# Mutating a nanobody against a DUF1871 domain-containing protein

Target, a DUF1871 domain-containing protein from Bacteroidales, possibly just one domain of it: MDKVSEDINHILAKWDPIGVGENIATDEYKGYIPMILHLLPNRQELMEYLENVLMNEMGLDYNSNNKNHLYDLQKICNSLIEIYQNHKK

Starting nanobody, numbered sequentially along its chain: EVQLVESGGGVVQPGGSLRLSCAASGFTFSSYNMYWYRQAAGIERELIATILKGGKTLYVDSVKGRFTISRDNSENTMYLQMNSLRAEDTGLYYCARRGGFSSRDLYWGQGTLVTVSS

All structures and binding outcomes here are computed predictions, not measurements.

## Methionine in place of Arg104

The starting nanobody is the first template, the design that each mutant is built on and compared with. Its CDR3 residue Arg104, here changed to methionine, hydrogen bonds to the backbone of target Trp15. The mutation is predicted to destabilize the complex, so arginine stays. Methionine makes no lasting contact, probably because its side chain has no donors to offer backbone oxygens.

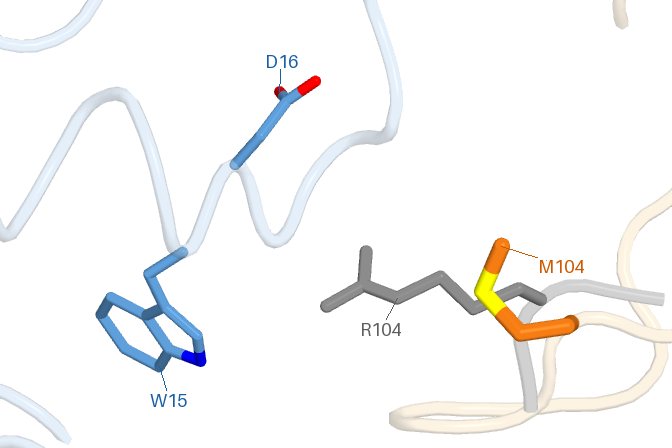
Methionine (orange) in place of Arg104 (gray), with target Trp15 and Asp16 (blue). In every panel, a dashed line is a polar contact in that particular model; the discussion ignores those that don't recur across predictions.

## Glutamate in place of Tyr35, leucine in place of Tyr59, isoleucine in place of Phe101

Tyr35 in CDR1 hydrogen bonds to the backbone of target Ile18, and Tyr59 in CDR2 grazes target Ile24. Phe101 in CDR3 nestles among target residues including Trp15, Leu54, Leu60, Tyr62 and His69. The triple mutant is predicted to bind far worse and is discarded. It cannot be placed reliably on the target, so its contacts are unknown. Removing aromatic rings from the interface is a plausible cause, but no single mutation can be blamed.

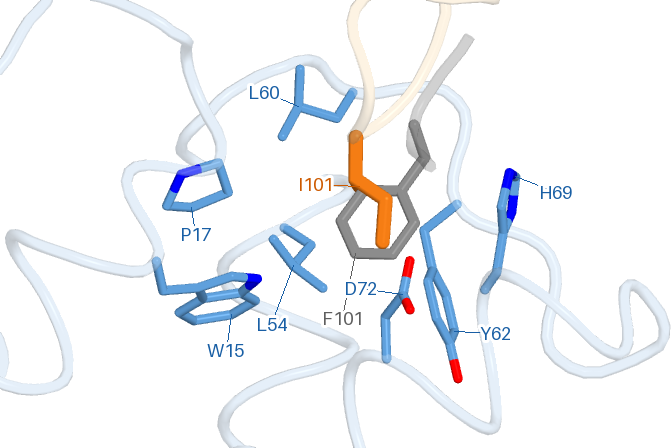
Isoleucine in place of Phe101, with target residues including Trp15, Leu54, Leu60 and Tyr62.

## Asparagine in place of Gly54

Gly54 in CDR2 has no persistent contact with the target. With asparagine there, predicted affinity improves, and this mutant becomes the template. The new residue brushes target Asn56 and Glu57. Such light contact explains little, though replacing a flexible glycine may also steady the loop.

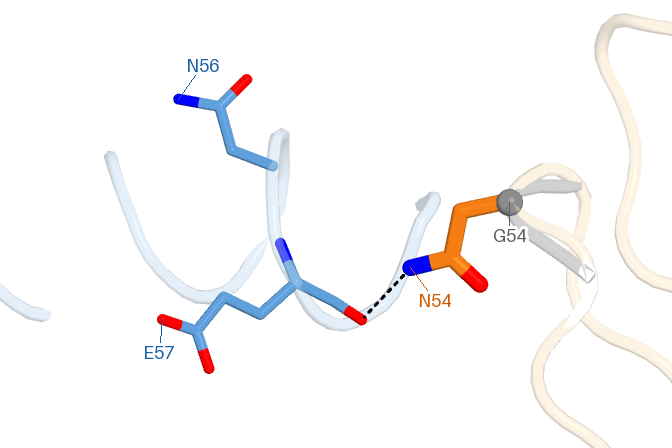
Asparagine in place of Gly54, with target Asn56 and Glu57.

## Isoleucine in place of Asn33

Asn33 in CDR1 hydrogen bonds to the backbone of target Met58. Isoleucine greatly improves predicted binding and joins Asn54 in the template.

Ile33 rests against target Ile18, Gly59 and Leu60, and forms a main-chain hydrogen bond with Gly59. Binder Lys53 gains a similar bond with target Met58, and binder Tyr32 meets target Asp61, although Phe101 lets go of that residue. The gain probably reflects closer seating of CDR1 and CDR2 along the target backbone, beyond any packing by isoleucine itself.

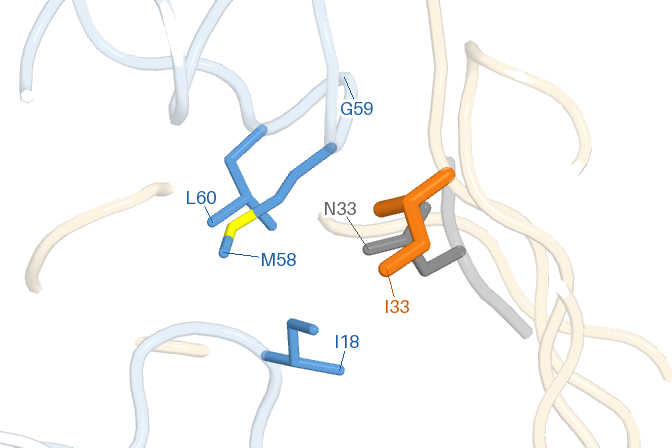
Isoleucine in place of Asn33, with target Ile18, Met58, Gly59 and Leu60.

## Leucine in place of Tyr32, histidine in place of Lys56, tyrosine in place of Ser102

Binder Tyr32 in CDR1 lies against target Asp61, and Lys56 in CDR2 forms a salt bridge with target Glu28. Ser102 in CDR3 hydrogen bonds to the target's Asp72 and Asn68 backbone. In this mutant the modelled interaction is weakened, and the template stands.

Leu32 still reaches Asp61, but His56 only skims Glu28, and Tyr102 trades hydrogen bonds for packing. Arg104 also loses its hold on target Trp15, Asp16 and Pro17. The lost polar contacts are the likely cost, though the mutations' shares cannot be separated.

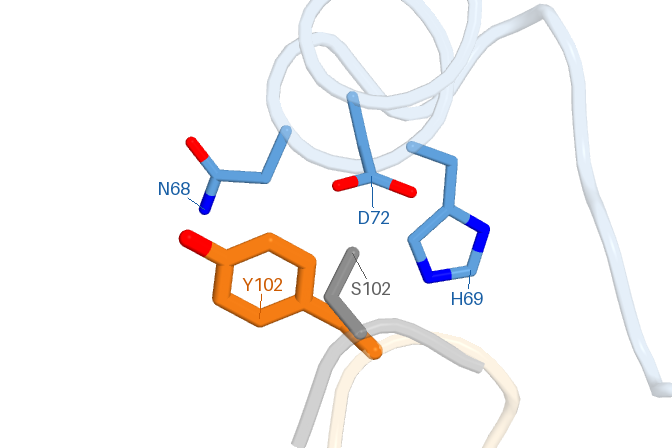
Tyrosine in place of Ser102, with target Asn68, His69 and Asp72.

## Tyrosine in place of Leu52

Leu52 in CDR2 sits on the hydrophobic target residues Ile18 and Met58. Tyrosine is predicted to destabilize the complex severely, so the template is unchanged. The new side chain keeps Ile18 and hydrogen bonds to target Glu28, but leaves Met58, while Ile33 loses both its packing and its backbone bond with target Gly59. In this template, the larger residue seems to push CDR1 out of position.

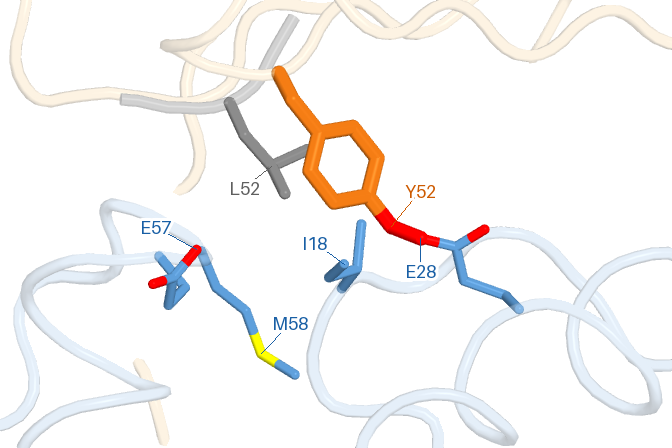
Tyrosine in place of Leu52, with target Ile18, Glu28, Glu57 and Met58.

## Tyrosine in place of Arg104

Arg104 now hydrogen bonds to the backbones of target Trp15 and Asp16 and leans on Pro17. With tyrosine, predicted affinity declines sharply, and arginine is retained. Of those contacts, only the Trp15 bond survives, and Ser102 loses its bond to target Asn68. A single hydroxyl on a rigid ring apparently cannot replace arginine's flexible reach and multiple donors.

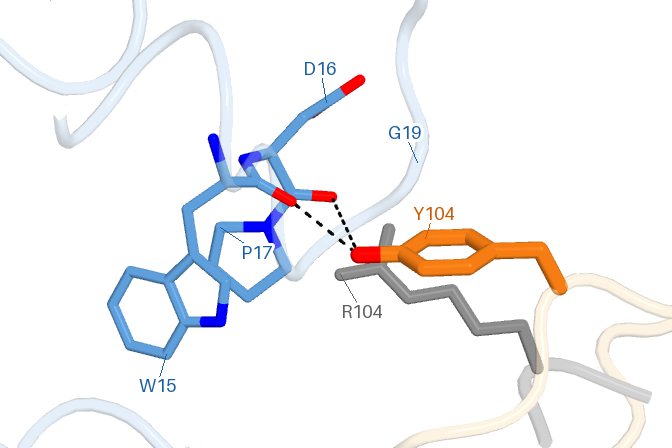
Tyrosine in place of Arg104, with target Trp15, Asp16, Pro17 and Gly19.

## Glycine in place of Tyr32, isoleucine in place of Tyr59, tyrosine in place of Arg104

Binder Tyr32 contacts target Asp61, Tyr59 lightly touches target Ile24, and Arg104 holds the target from Trp15 to Pro17. Together these mutations reduce predicted binding, and none is kept.

Gly32 and Tyr104 only graze the target, Ile59 makes no stable contact, and Ile33 stops packing against target Gly59 and Leu60. Both CDR1 and CDR3 appear to loosen. The contacts do not explain why the penalty is milder than with Tyr104 alone.

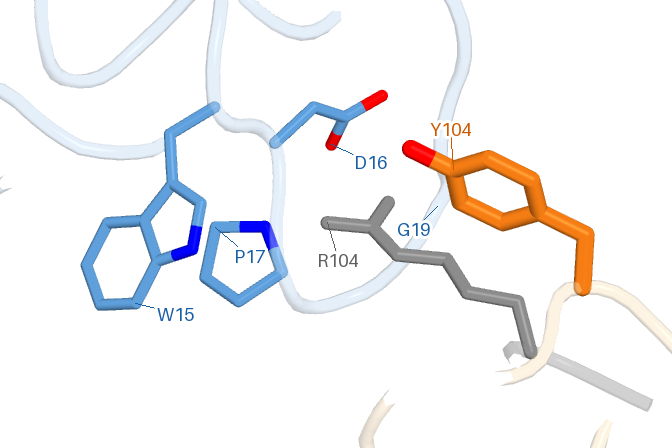
Tyrosine in place of Arg104 in the triple mutant, with target Trp15, Asp16, Pro17 and Gly19.

## Isoleucine in place of Lys53

Lys53 in CDR2 hydrogen bonds to the backbone of target Met55, touches Asn56 and Gly59, and pairs its main chain with target Glu57 and Met58. With isoleucine, the computed interaction is greatly weakened, so lysine remains. Ile53 lies along target Asn56 to Gly59 but makes none of those hydrogen bonds. It lacks lysine's amino group, and its β-branch may hinder the backbone pairing.

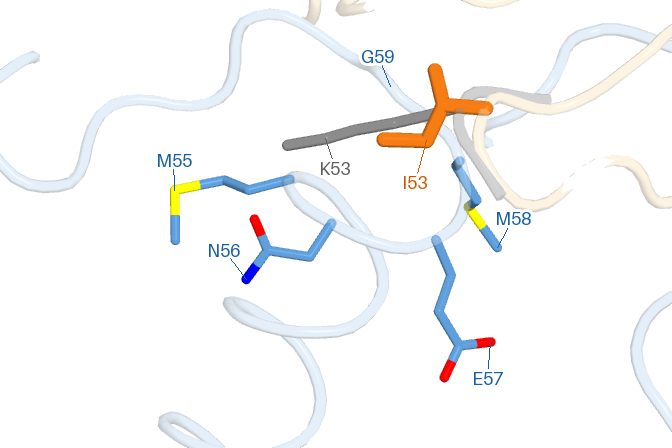
Isoleucine in place of Lys53, with target Met55 through Gly59.

## Alanine in place of Ile33, tyrosine in place of Leu52, aspartate in place of Gly100

Ile33 contacts target Ile18, Gly59 and Leu60, Leu52 covers target Ile18 and Met58, and Gly100 in CDR3 has no regular partner. The combination is predicted to stabilize the complex, and all three mutations enter the template.

Ala33 gives up isoleucine's packing but keeps the backbone bond with Gly59. Tyr52 hydrogen bonds to target Glu28 while resting on Ile18, Glu57 and Met58, and Asp100 hydrogen bonds to target His69. Since Tyr52 alone is strongly unfavorable, its effect depends on context. The smaller residue at position 33 plausibly makes room for the ring, although Asp100 could also account for the gain.

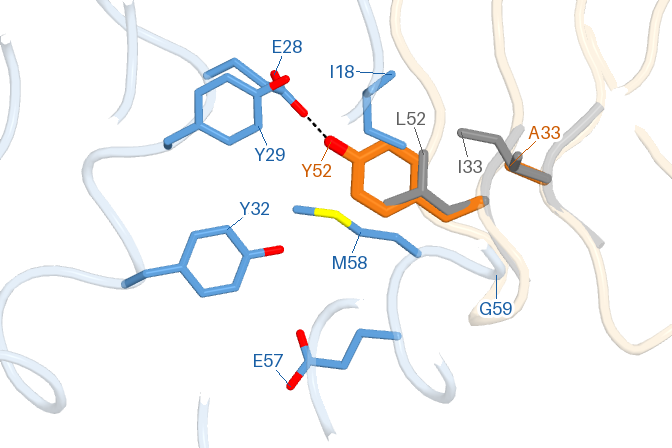
Tyrosine in place of Leu52 and alanine in place of Ile33, with target residues including Ile18, Glu28, Met58 and Gly59.

## Threonine in place of Ala33, histidines in place of Asp100 and Phe101

Ala33 pairs with the backbone of target Gly59, Asp100 bonds to target His69, and Phe101 fits among target Leu54, Leu60, Tyr62 and His69. This mutant is expected to bind far worse and is set aside.

Thr33 keeps the Gly59 bond and adds one to target Met58, but Lys53 loses its backbone pairing. His100 touches His69 without a hydrogen bond, and His101 shifts toward target Trp15, leaving Leu60 and Tyr62. A polar ring may suit this hydrophobic patch poorly, though any of these losses could contribute.

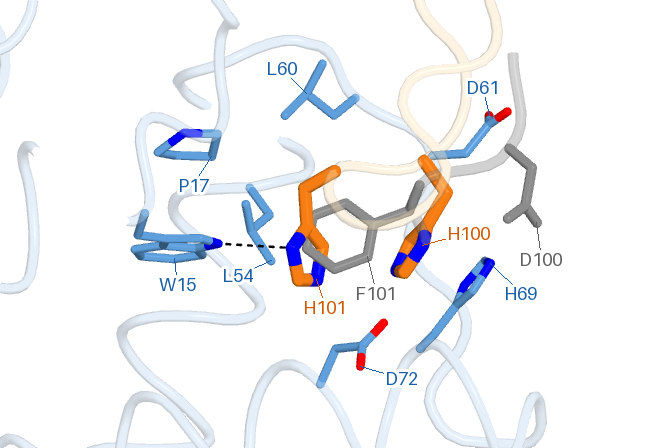
Histidines in place of Phe101 and Asp100, with target residues including Trp15, Leu54, Leu60 and His69.

## Proline in place of Gly99

Gly99 in CDR3 just reaches target Asp61. With proline, predicted affinity declines, so glycine stays. Proline's own contact is equally faint, but Arg98, Ser102 and Arg104 lose hydrogen bonds to the backbones of target Ile18, Asn68 and Trp15, respectively. Its rigid ring probably reshapes CDR3 at a cost that new contacts elsewhere do not repay.

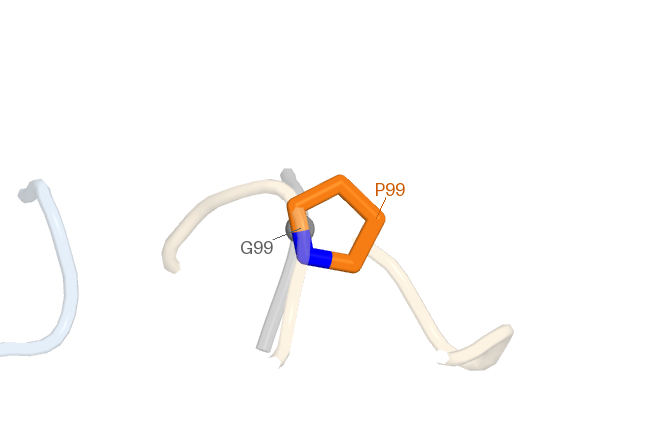
Proline in place of Gly99, with no target residue near enough to be drawn.

## Asparagine in place of Tyr52, glutamate in place of Asp100, tyrosine in place of Phe101

Tyr52 spans target Ile18, Glu28, Glu57 and Met58, Asp100 bonds to target His69, and Phe101 occupies the patch around target Leu54 and Leu60. These mutations greatly reduce predicted binding and are dropped.

Glu100 keeps the His69 bond, and Tyr101 stays on the patch while adding a bond to target Asp72. Asn52, however, merely brushes Glu57, and Ala33 and Lys53 lose backbone bonds to target Gly59 and Glu57. Lost hydrophobic bulk at position 52 is a reasonable suspect, but this mutant does not isolate it.

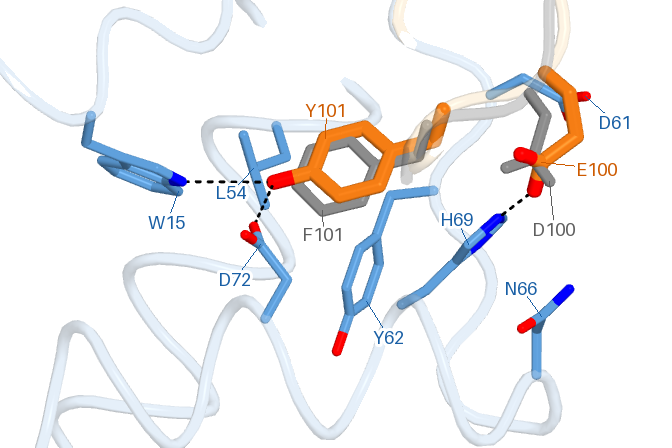
Tyrosine in place of Phe101 and glutamate in place of Asp100, with target residues including Leu54, Tyr62, His69 and Asp72.

## Tryptophan in place of Tyr32

Binder Tyr32 rests against target Asp61. With tryptophan, the modelled interaction is preserved at about the same strength, and the template keeps tyrosine. Trp32 makes the same contact, so the larger ring seems to add little. Binder Asp100 also comes near Asp61, a meeting of like charges that might offset any benefit.

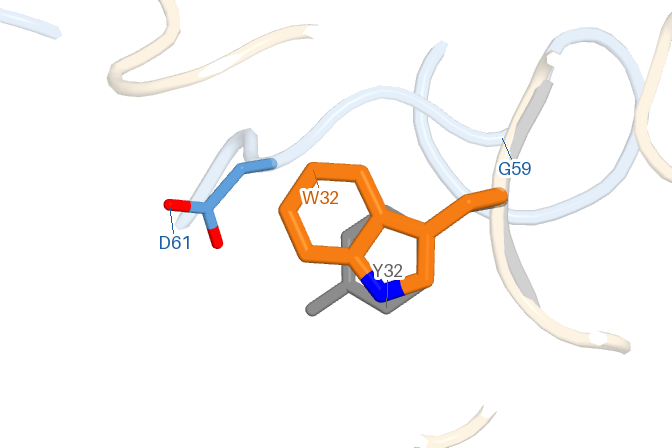
Tryptophan in place of binder Tyr32, with target Gly59 and Asp61.

## Tryptophan in place of Tyr52

Tyr52 lies over target Ile18, Glu57 and Met58 and hydrogen bonds to Glu28. Tryptophan leaves the predicted stability of the complex essentially unchanged and is not adopted. It keeps that packing and reaches the target's own Tyr32, but forfeits the Glu28 bond, while binder Leu58 leaves target Val20 and Ile24. Gains and losses appear to balance.

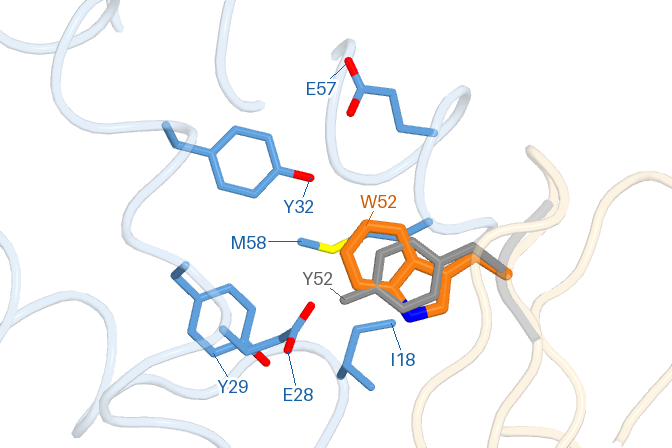
Tryptophan in place of Tyr52, with target residues including Ile18, Glu28, Tyr32 and Met58.

## Leucine in place of Asn54

Asn54 now touches target Glu57 and shares a main-chain hydrogen bond with it. The leucine mutant is predicted to bind about equally well, so asparagine stays. Leucine keeps both contacts and also meets target Asn56, suggesting that backbone placement matters more here than side-chain polarity.

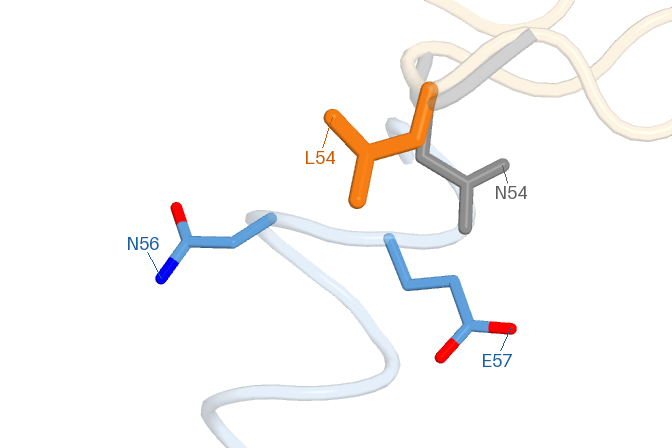
Leucine in place of Asn54, with target Asn56 and Glu57.

## The resulting design and the target's preferences

The best design has alanine in place of Asn33, tyrosine in place of Leu52, asparagine in place of Gly54 and aspartate in place of Gly100. Its interface is modelled with confidence, and it is predicted to bind far better than the starting nanobody.

Final sequence: EVQLVESGGGVVQPGGSLRLSCAASGFTFSSYAMYWYRQAAGIERELIATIYKNGKTLYVDSVKGRFTISRDNSENTMYLQMNSLRAEDTGLYYCARRGDFSSRDLYWGQGTLVTVSS

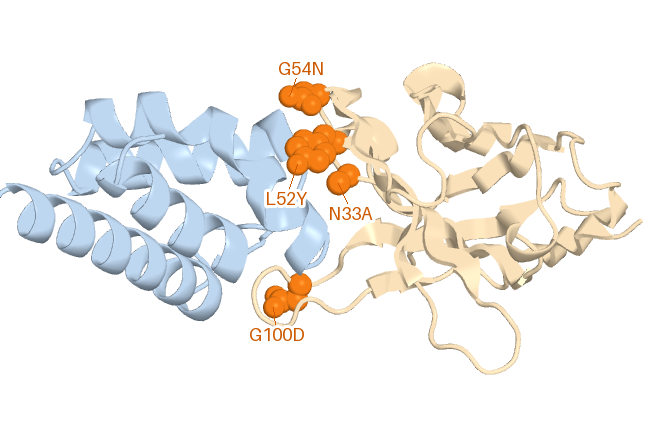
The final complex, with the target pale blue, the binder pale orange and the side chains that differ from the start as orange spheres.

The predictions favor a binder whose positions 33, 53 and 54 pair backbone to backbone with target Glu57 to Gly59. Lysine suits position 53, and either asparagine or leucine suits 54. Position 52 favors hydrophobic bulk over target Ile18 and Met58, with tyrosine or tryptophan accommodated when Ala33 and Asp100 are present. Binder position 32 accepts either of those rings against target Asp61.

In CDR3, the predictions favor flexible glycine at 99 and arginine at 104 to engage the backbone of target Trp15 and Asp16. Evidence from combined mutations, which is less certain, supports phenylalanine at 101 on the hydrophobic patch, flanked by the small hydrogen-bonding residues Asp100 and Ser102. It likewise supports keeping Tyr35 against target Ile18 and Lys56 opposite target Glu28.

The changes to avoid are isoleucine at 53, proline at 99, methionine or tyrosine at 104, and tyrosine at 52 while Ile33 remains. In these models, new side-chain contacts seldom make up for lost hydrogen bonds to the target's backbone.